# Fitting a minibinder to the helices and strand edge of FliH

A site built from helices and a beta strand poses two chemical problems at once: covering greasy side chains while giving polar backbone groups their hydrogen-bond partners. Here that site belonged to the flagellar assembly protein FliH from Hyphomicrobiales, and the binder had 65 residues.

The target sequence, possibly a single domain: MKTVPVALYLSRMDRMPGGPRLVEAGLAMAMNESIAGVSEQDCARRVAESLEHGMLEGRAAALQESEQLLAVERASFEERLAAERQRWIGEEAVPMRAAIVAGLGQISEQISSKVAEALKPVIIDAVRASMQATLADKLIQLMGADGTTQIEISGPADFVAGLCAQLPEHLNVVRGDAHDGVDVRVAVRDTELQTSIGAWISTLQHLGS

The starting binder: SLPDAISAIINLAIVLRKVLKSDALVIVYGKDGKEAKRKEKENAELPEEFKEAFQKMVEELKSLN

Computed backbone of the complex, before any changes:
């Protein structure tokens, strides 16, 4: 099976009879046939080579153009993808982040208030225990071995009981009149000792508001 | 910030412990010649250092996000 290039067909069409003179037809036909034989071979070969070269250049150009079109299309797709990410960030992610931050802020404020309120009774208990120990130490220091001078203690029953449990048994302790509040008073000789538990409670309530 | 809030709580605990060991917790009233001077007004209020530490803790807790 043989295929003849289009250029070869065109070469044969261009050499169809009808041009040369008749008196020269034999010579012209011989020359035309000889020239056409050599020229036709050379022309057919040159046309075939030119068509092959043009087809190769056409394929290379088409491949390059196709690669450029794919690159443009890929760049356009990436541009649209980047734009969709930016739209999502601005319209969905940012508002969602803002809502989360606001919610965490409200939770943080509630936690902050609850921590301070929970610490107040812990602080008051520590202060009460320390005042009780301090009163005991001051009474022991003040009285020494004195077991006859009366020590009058007034205040909340649980505080007074805890205080007395810390005092040596030789001390002459009596319960004073029941009276106000959370504080304890101790009267002995010319001295009066008082706790400041009420001041602590009042101040801590004020600081926490 | 959380680290600042923790530091404020720790500092409050340190200050509180210092105050609890102080002789200033108990108010002493006395009389002439045999007594310590009256300290009633100075000992009736919480130490300023404690009030500042507590307030600092509250502020740092409120600043958490």
């Amino acid at each position: 099976m043989k295929t003849v290039p289009v250029a070869l067909y065109l070469s044969r069409m261009d050499r169809m009879p009808g041009g040369p003179r008749l008196v020269e037809a034999g010579l012209a036909m011989a020359m035309n046939e000889s020239i056409a034989g050599v020229s036709e071979q050379d022309c057919a070969r040159r046309v075939a080579e030119s068509l092959e070269h043009g087809m190769l250049e056409g394929r290379a150009a088409a491949l390059q153009e196709s690669e450029q079109l794919l690159a443009v299309e890929r760049a356009s797709f990436e541009e649209r993808l980047a734009a969709e990410r930016q739209r999502w960030i601005g319209e969905e992610a940012v508002p969602m982040r803002a809502a989360i931050v606001a919610g965490l802020g409200q939770i943080s404020e509630q936690i902050s208030s609850k921590v301070a309120e929970a610490l107040k009774p812990v602080i008051i208990d520590a202060v009460r225990a320390s005042m009780q120990a301090t009163l005991a130490d001051k009474l022991i220091q003040l009285m020494g071995a004195d077991g006859t001078t009366q020590i009058e203690i007034s205040g909340p029953a649980d505080f007074v009981a805890g205080l007395c449990a810390q005092l040596p048994e030789h001390l002459n302790v009596v319960r004073g009149d029941a009276h106000d509040g959370v504080d304890v008073r101790v009267a002995v000789r010319d001295t009066e000792l008082q706790t400041s538990i009420g001041a602590w409670i009042s101040t801590l309530q004020h600081l926490g508001s | 910030s959380l680290p600042d809030a923790i530091s404020a709580i720790i500092n409050l605990a340190i200050v509180l412990r210092k105050v609890l060991k102080s002789d200033a917790l108990v108010i002493v009233y006395g009389k002439d010649g045999k007594e310590a001077k009256r300290k009633e007004k100075e000992n009736a209020e919480l130490p300023e250092e404690f009030k500042e530490a507590f307030q600092k803790m509250v502020e740092e807790l409120k600043s958490l996000n």

All structures and outcomes were computed, so every statement about binding is a prediction rather than a measurement.

The binder's first helix lay against target I123, A126, V127 and W200, its strand paired with target E192 and Q194, and its second helix ran from target W200 toward S112. Each mutant was compared with the working design, the best so far. Below, changed positions are the binder's, and the residues they touched are the target's.

## The middle of the second helix

The first mutant, F54E, replaced a ring that rested on K120, I123, L204 and L207. It likely made a far looser binder than the working design. No reliable bound arrangement emerged, presumably because a carboxylate is costly to strip of water and bury among hydrocarbon side chains.

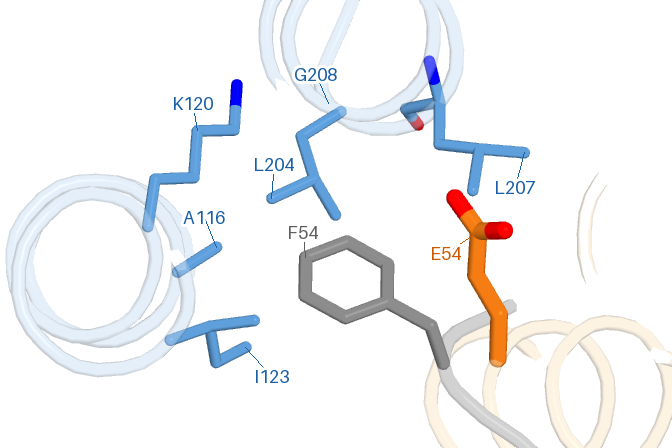
F54E laid onto the earlier design's pose near target K120, I123, L204 and L207, with the old side chain gray, the new one orange and target residues blue. Only one of the repeated predictions is pictured each time, with dashes for its possible hydrogen bonds; the discussion ignores those that don't recur across predictions.

F50Y added a hydroxyl to the ring that sat against I123, W200 and L204. This probably impaired binding severely. The mutant could not be placed with confidence, suggesting that the hydroxyl found neither room nor a polar partner.

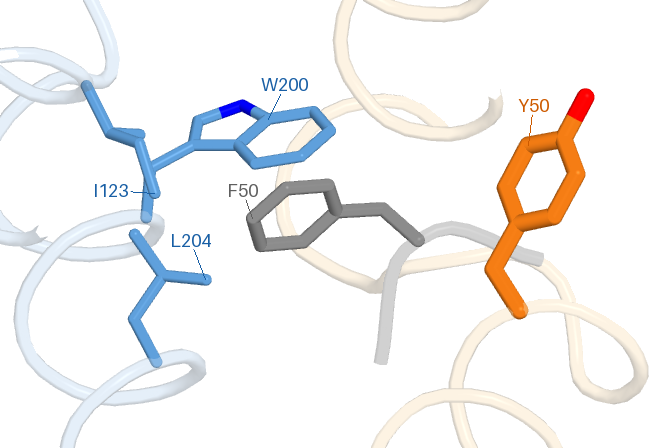
F50Y beside target I123, W200 and L204.

K51E reversed the charge of a lysine lying on T203 and L207. Of the two, the working design was the better predicted binder by far. The mutant's position was uncertain. Lysine's long hydrocarbon stem may have covered L207 better than glutamate could, although the charge might also have mattered.

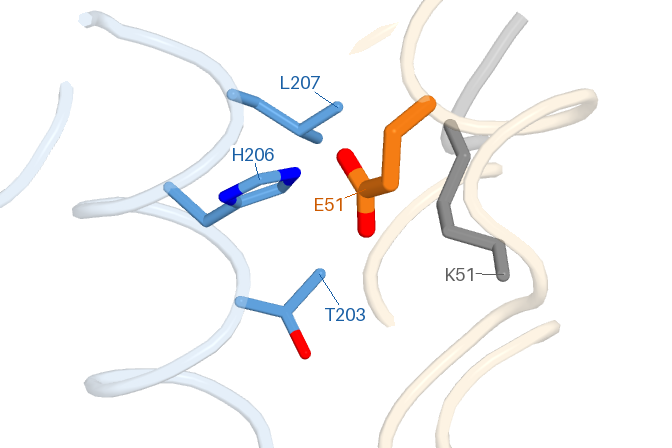
K51E laid onto the earlier design's pose near target T203, H206 and L207.

## The strand and its surroundings

V26I+Y29R altered two strand residues. V26 had touched T134, L135, K138 and L193, while Y29 had lain against E192 and Q194, pairing with the E192 backbone. Predicted binding worsened. R29 kept that pairing and added a salt bridge to E192 and a hydrogen bond to Q194, but I26 traded L193 for M131. The new polar bonds apparently did not offset the altered packing, though this pair alone could not assign blame.

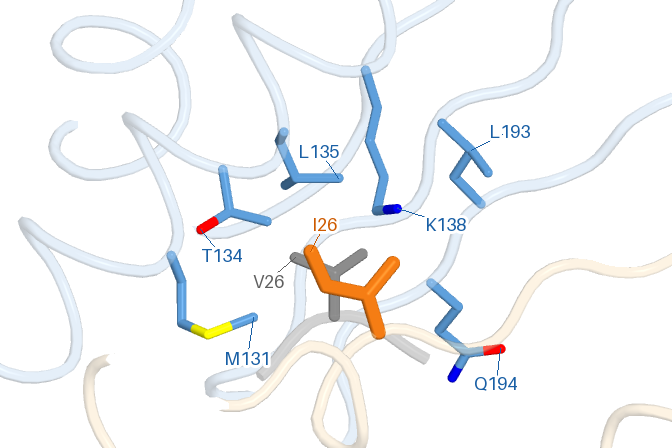
V26I among target M131, T134, L135, K138 and L193.

D23E+F54Q lengthened a loop aspartate that grazed K138 and removed the ring from K120, I123, L204 and L207. The mutant's computed affinity was far lower than the working design's, and no trustworthy complex resulted. As with F54E, a polar group on this greasy patch was a plausible cause, but D23E was not tested separately.

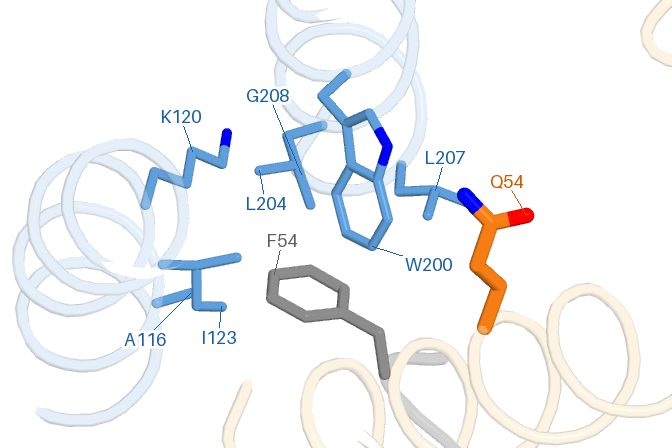
F54Q laid onto the earlier design's pose near target K120, I123, L204 and L207.

D23P+L25R changed that same aspartate and a leucine that touched S130 and M131 and hydrogen-bonded through its backbone to S196. The pair likely made a looser binder. P23 had no lasting contact, while R25 lay on M131 and W200, still bonded to S196. A charge beside hydrophobic residues, or a loop stiffened by proline, could have been responsible.

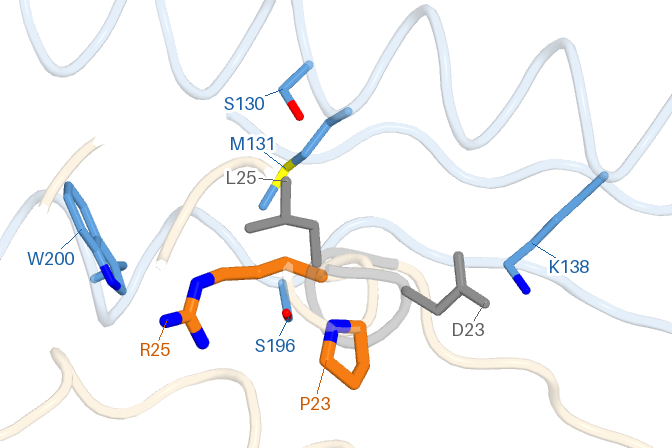
D23P+L25R near target S130, M131, K138, S196 and W200.

F50A cut the ring against I123, W200 and L204 down to a methyl group. It probably impaired binding, clearly but less severely than F50Y. The bound geometry was unresolved, and an unfilled cavity was the natural inference.

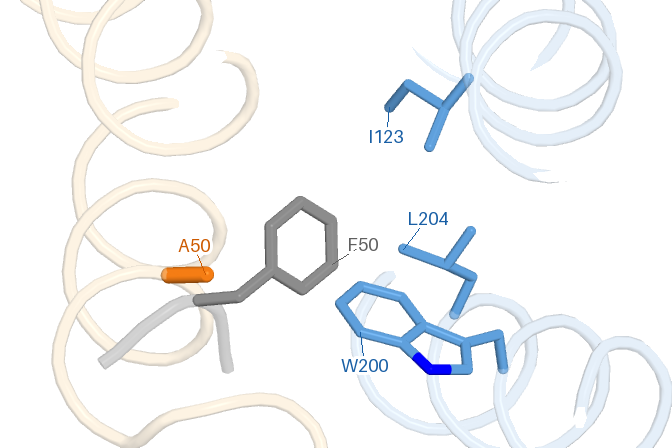
F50A facing target I123, W200 and L204.

## Along the second helix and across to the strand

V58A shortened a valine that had no persistent target contact. Neither mutant nor working design was the better predicted binder. A58 touched G208, and binder K62 and N65 gained hydrogen bonds to the target backbone, but these additions at the margin seemed to count for little. The starting sequence remained the working design.

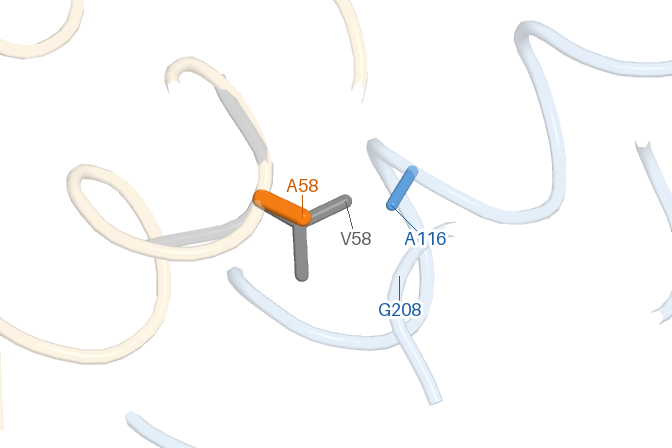
V58A near target A116 and G208.

F54L+L64E put leucine in place of the ring on K120, I123, L204 and L207, and glutamate in place of a leucine that brushed S108. Predicted binding worsened sharply, with no dependable placement. Leucine may have been too small to span the patch, although the new charge could have contributed.

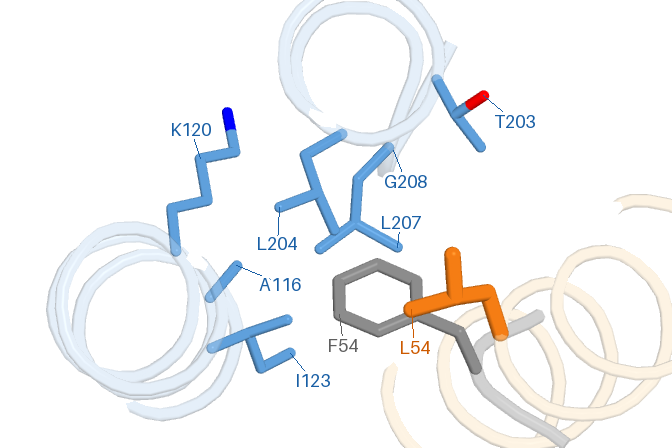
F54L among target K120, I123, L204 and L207.

V26I was next made alone, enlarging the valine that met T134, L135, K138 and L193. The mutant's computed affinity was lower. Again I26 reached M131 and lost L193, and binder V28 lost K138, while L16 and V19 left W200. One extra carbon seemed enough to disturb the fit, and it could have accounted for the earlier result with Y29R.

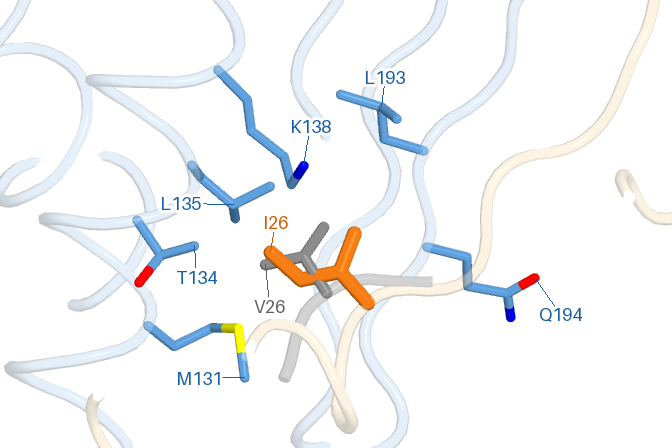
V26I beside target M131, T134, L135, K138 and L193.

Y29N+F50L replaced two rings, one lying on E192 and Q194, the other on I123, W200 and L204. The pair likely made the binder neither tighter nor looser, and was not kept. N29 retained the backbone bond to E192, L50 touched only L204, and binder P47 settled against W200 and T203. Leucine perhaps supplied enough nonpolar bulk, and strand pairing evidently did not need tyrosine, though the two effects might have offset each other.

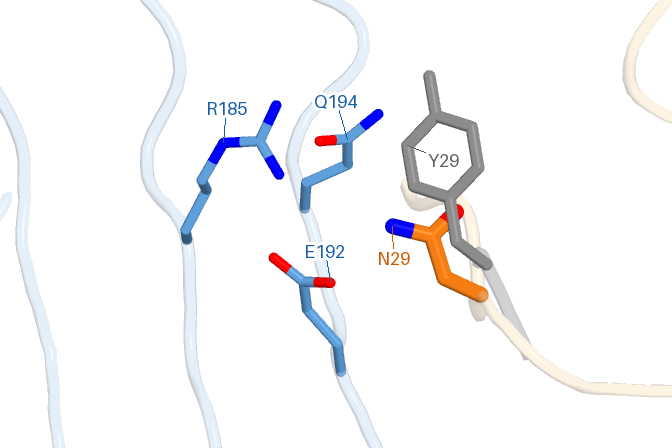
Y29N near target R185, E192 and Q194.

F50Q introduced an amide where the ring had met I123, W200 and L204. It probably impaired binding greatly, and no convincing complex was found. Glutamine is close to leucine in size, so polarity was the likelier problem.

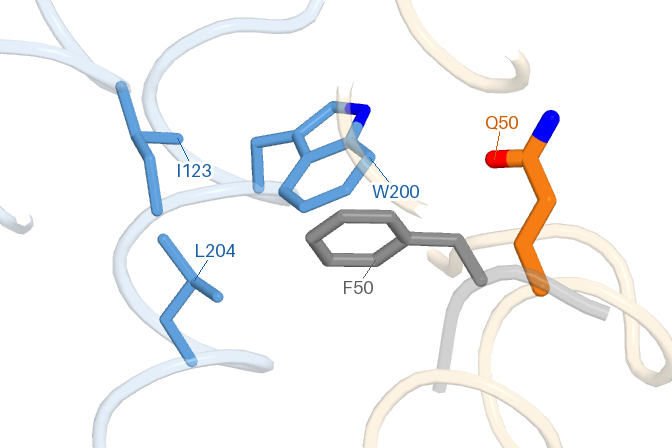
F50Q facing target I123, W200 and L204.

V58L enlarged the valine that lacked a regular target partner. Neither it nor the working design was predicted to bind better, so the valine stayed. L58 only skimmed A116, L207 and G208. Together with V58A, this suggested a position indifferent to modest differences in nonpolar size.

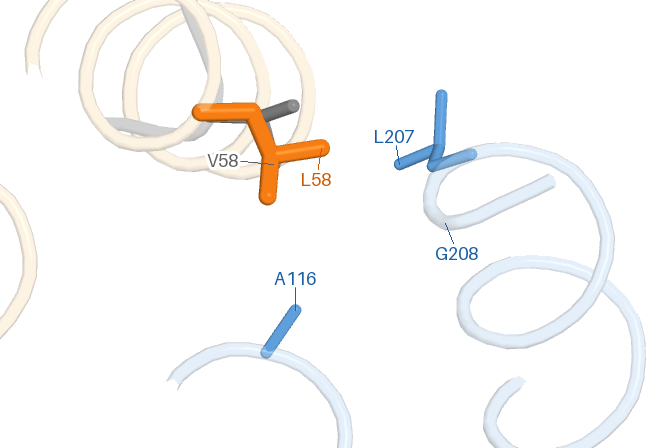
V58L near target A116, L207 and G208.

V26A+F54L shrank both the valine on T134, L135, K138 and L193 and the ring on K120, I123, L204 and L207. Predicted binding worsened greatly, leaving the arrangement in doubt. Both patches may have been underfilled. F54L had now appeared in two very poor mutants, which made it suspect without isolating it.

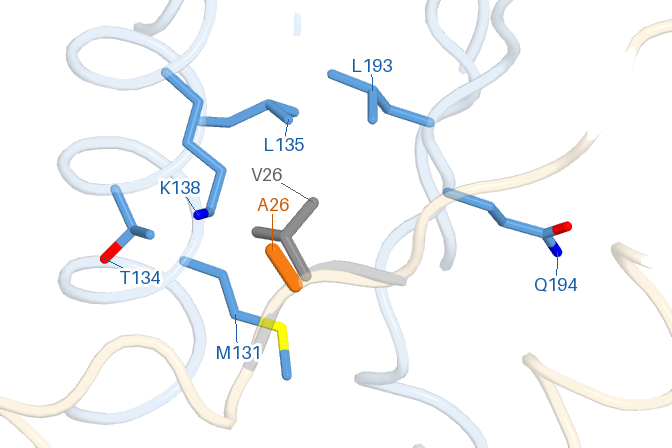
V26A among target T134, L135, K138 and L193.

## The rim and the hydrophobic face beside it

Q55N shortened a glutamine that made only glancing contact with L207. The mutant's computed affinity was higher, and it became the working design. N55 hydrogen-bonded to the backbone of G208, while binder F54 gained A116, M57 gained V115, and the V58 backbone bonded to S112. The shorter amide seemed to suit the distance to the target loop, perhaps seating the helix more closely.

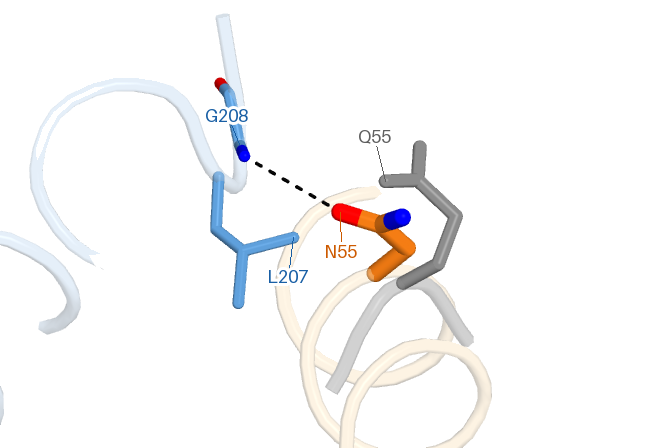
Q55N beside target L207 and G208.

F50V+V58T changed the ring on I123, W200 and L204 and the valine that now touched G208 as well as bonding to S112. The pair likely made a far looser binder than the working design, with no credible placement. A short, branched valine may have filled position 50 poorly, but threonine's share was unknown, and both new residues tend to disfavor helices.

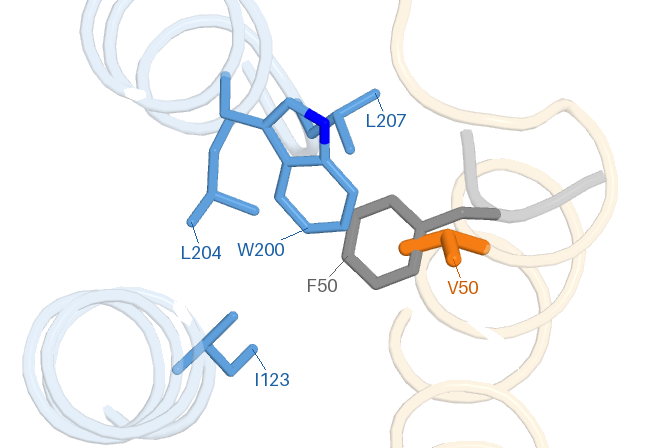
F50V facing target I123, W200, L204 and L207.

G30D+K31Q altered the loop after the strand, where G30 brushed D190 and K31 lay on D190 and bonded to the R189 backbone. This probably impaired binding. Q31 hydrogen-bonded to D190 but lost R189, and D30 remained in faint contact with D190. Adding a negative charge and removing a positive one beside an aspartate may have hurt, as may losing glycine's flexibility.

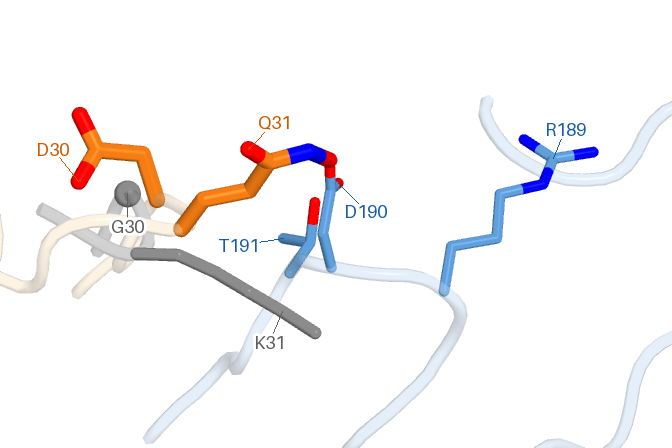
G30D+K31Q near target R189, D190 and T191.

P3A+P47M replaced two prolines, P3 with no sustained target contact and P47 just reaching W200. Of the two designs, the mutant was the better predicted binder, and both changes were kept. A3 stayed clear of the target, whereas M47 lay across A199 and W200, where binder L46 lost W200 and T203. F50 also gained L207. Methionine's flexible, nonpolar chain was the more obvious explanation, although an indirect effect of P3A could not be excluded.

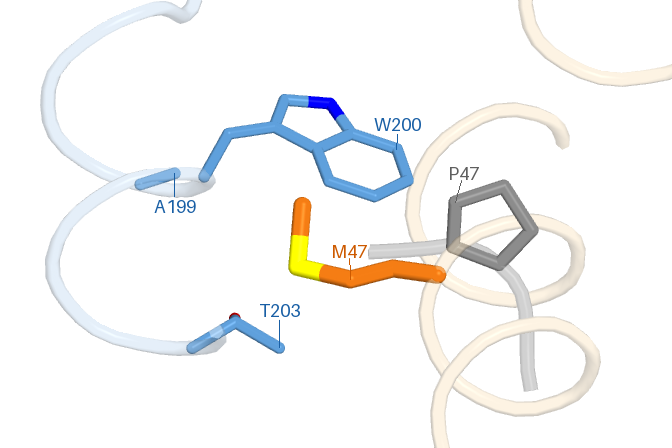
P47M beside target A199, W200 and T203.

## The interface as a whole

The best design carried P3A+P47M+Q55N. It had a confidently modelled interface and was predicted to bind far better than the start.

Its sequence: SLADAISAIINLAIVLRKVLKSDALVIVYGKDGKEAKRKEKENAELMEEFKEAFNKMVEELKSLN

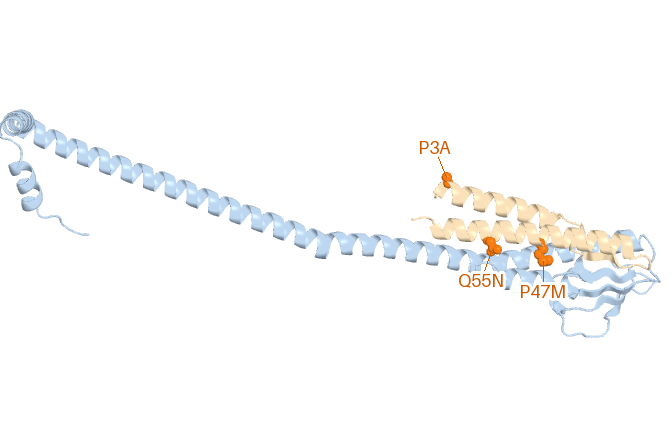
The final complex, with the target pale blue, the binder pale orange and side chains that differ from the start as orange spheres.

The predictions favored thorough nonpolar coverage of target I123, W200, L204 and L207. Binder F50 and F54 were central, with K51 alongside and M47 extending the cover to A199. Leucine was tolerated at 50 in one double mutant, whereas every mutant lacking F54 fared far worse. Small or polar replacements at either position, and glutamate at 51, were the things to avoid.

On the strand, the predictions favored valine over isoleucine at 26, in designs that kept the backbone pairing of binder residues 27 and 29 with target Q194 and E192. At the rim, they favored a short amide at 55 reaching target G208, lysine at 31 with glycine at 30 beside target D190, and the original D23 and L25 in the loop before the strand. Position 58 accepted alanine, valine or leucine.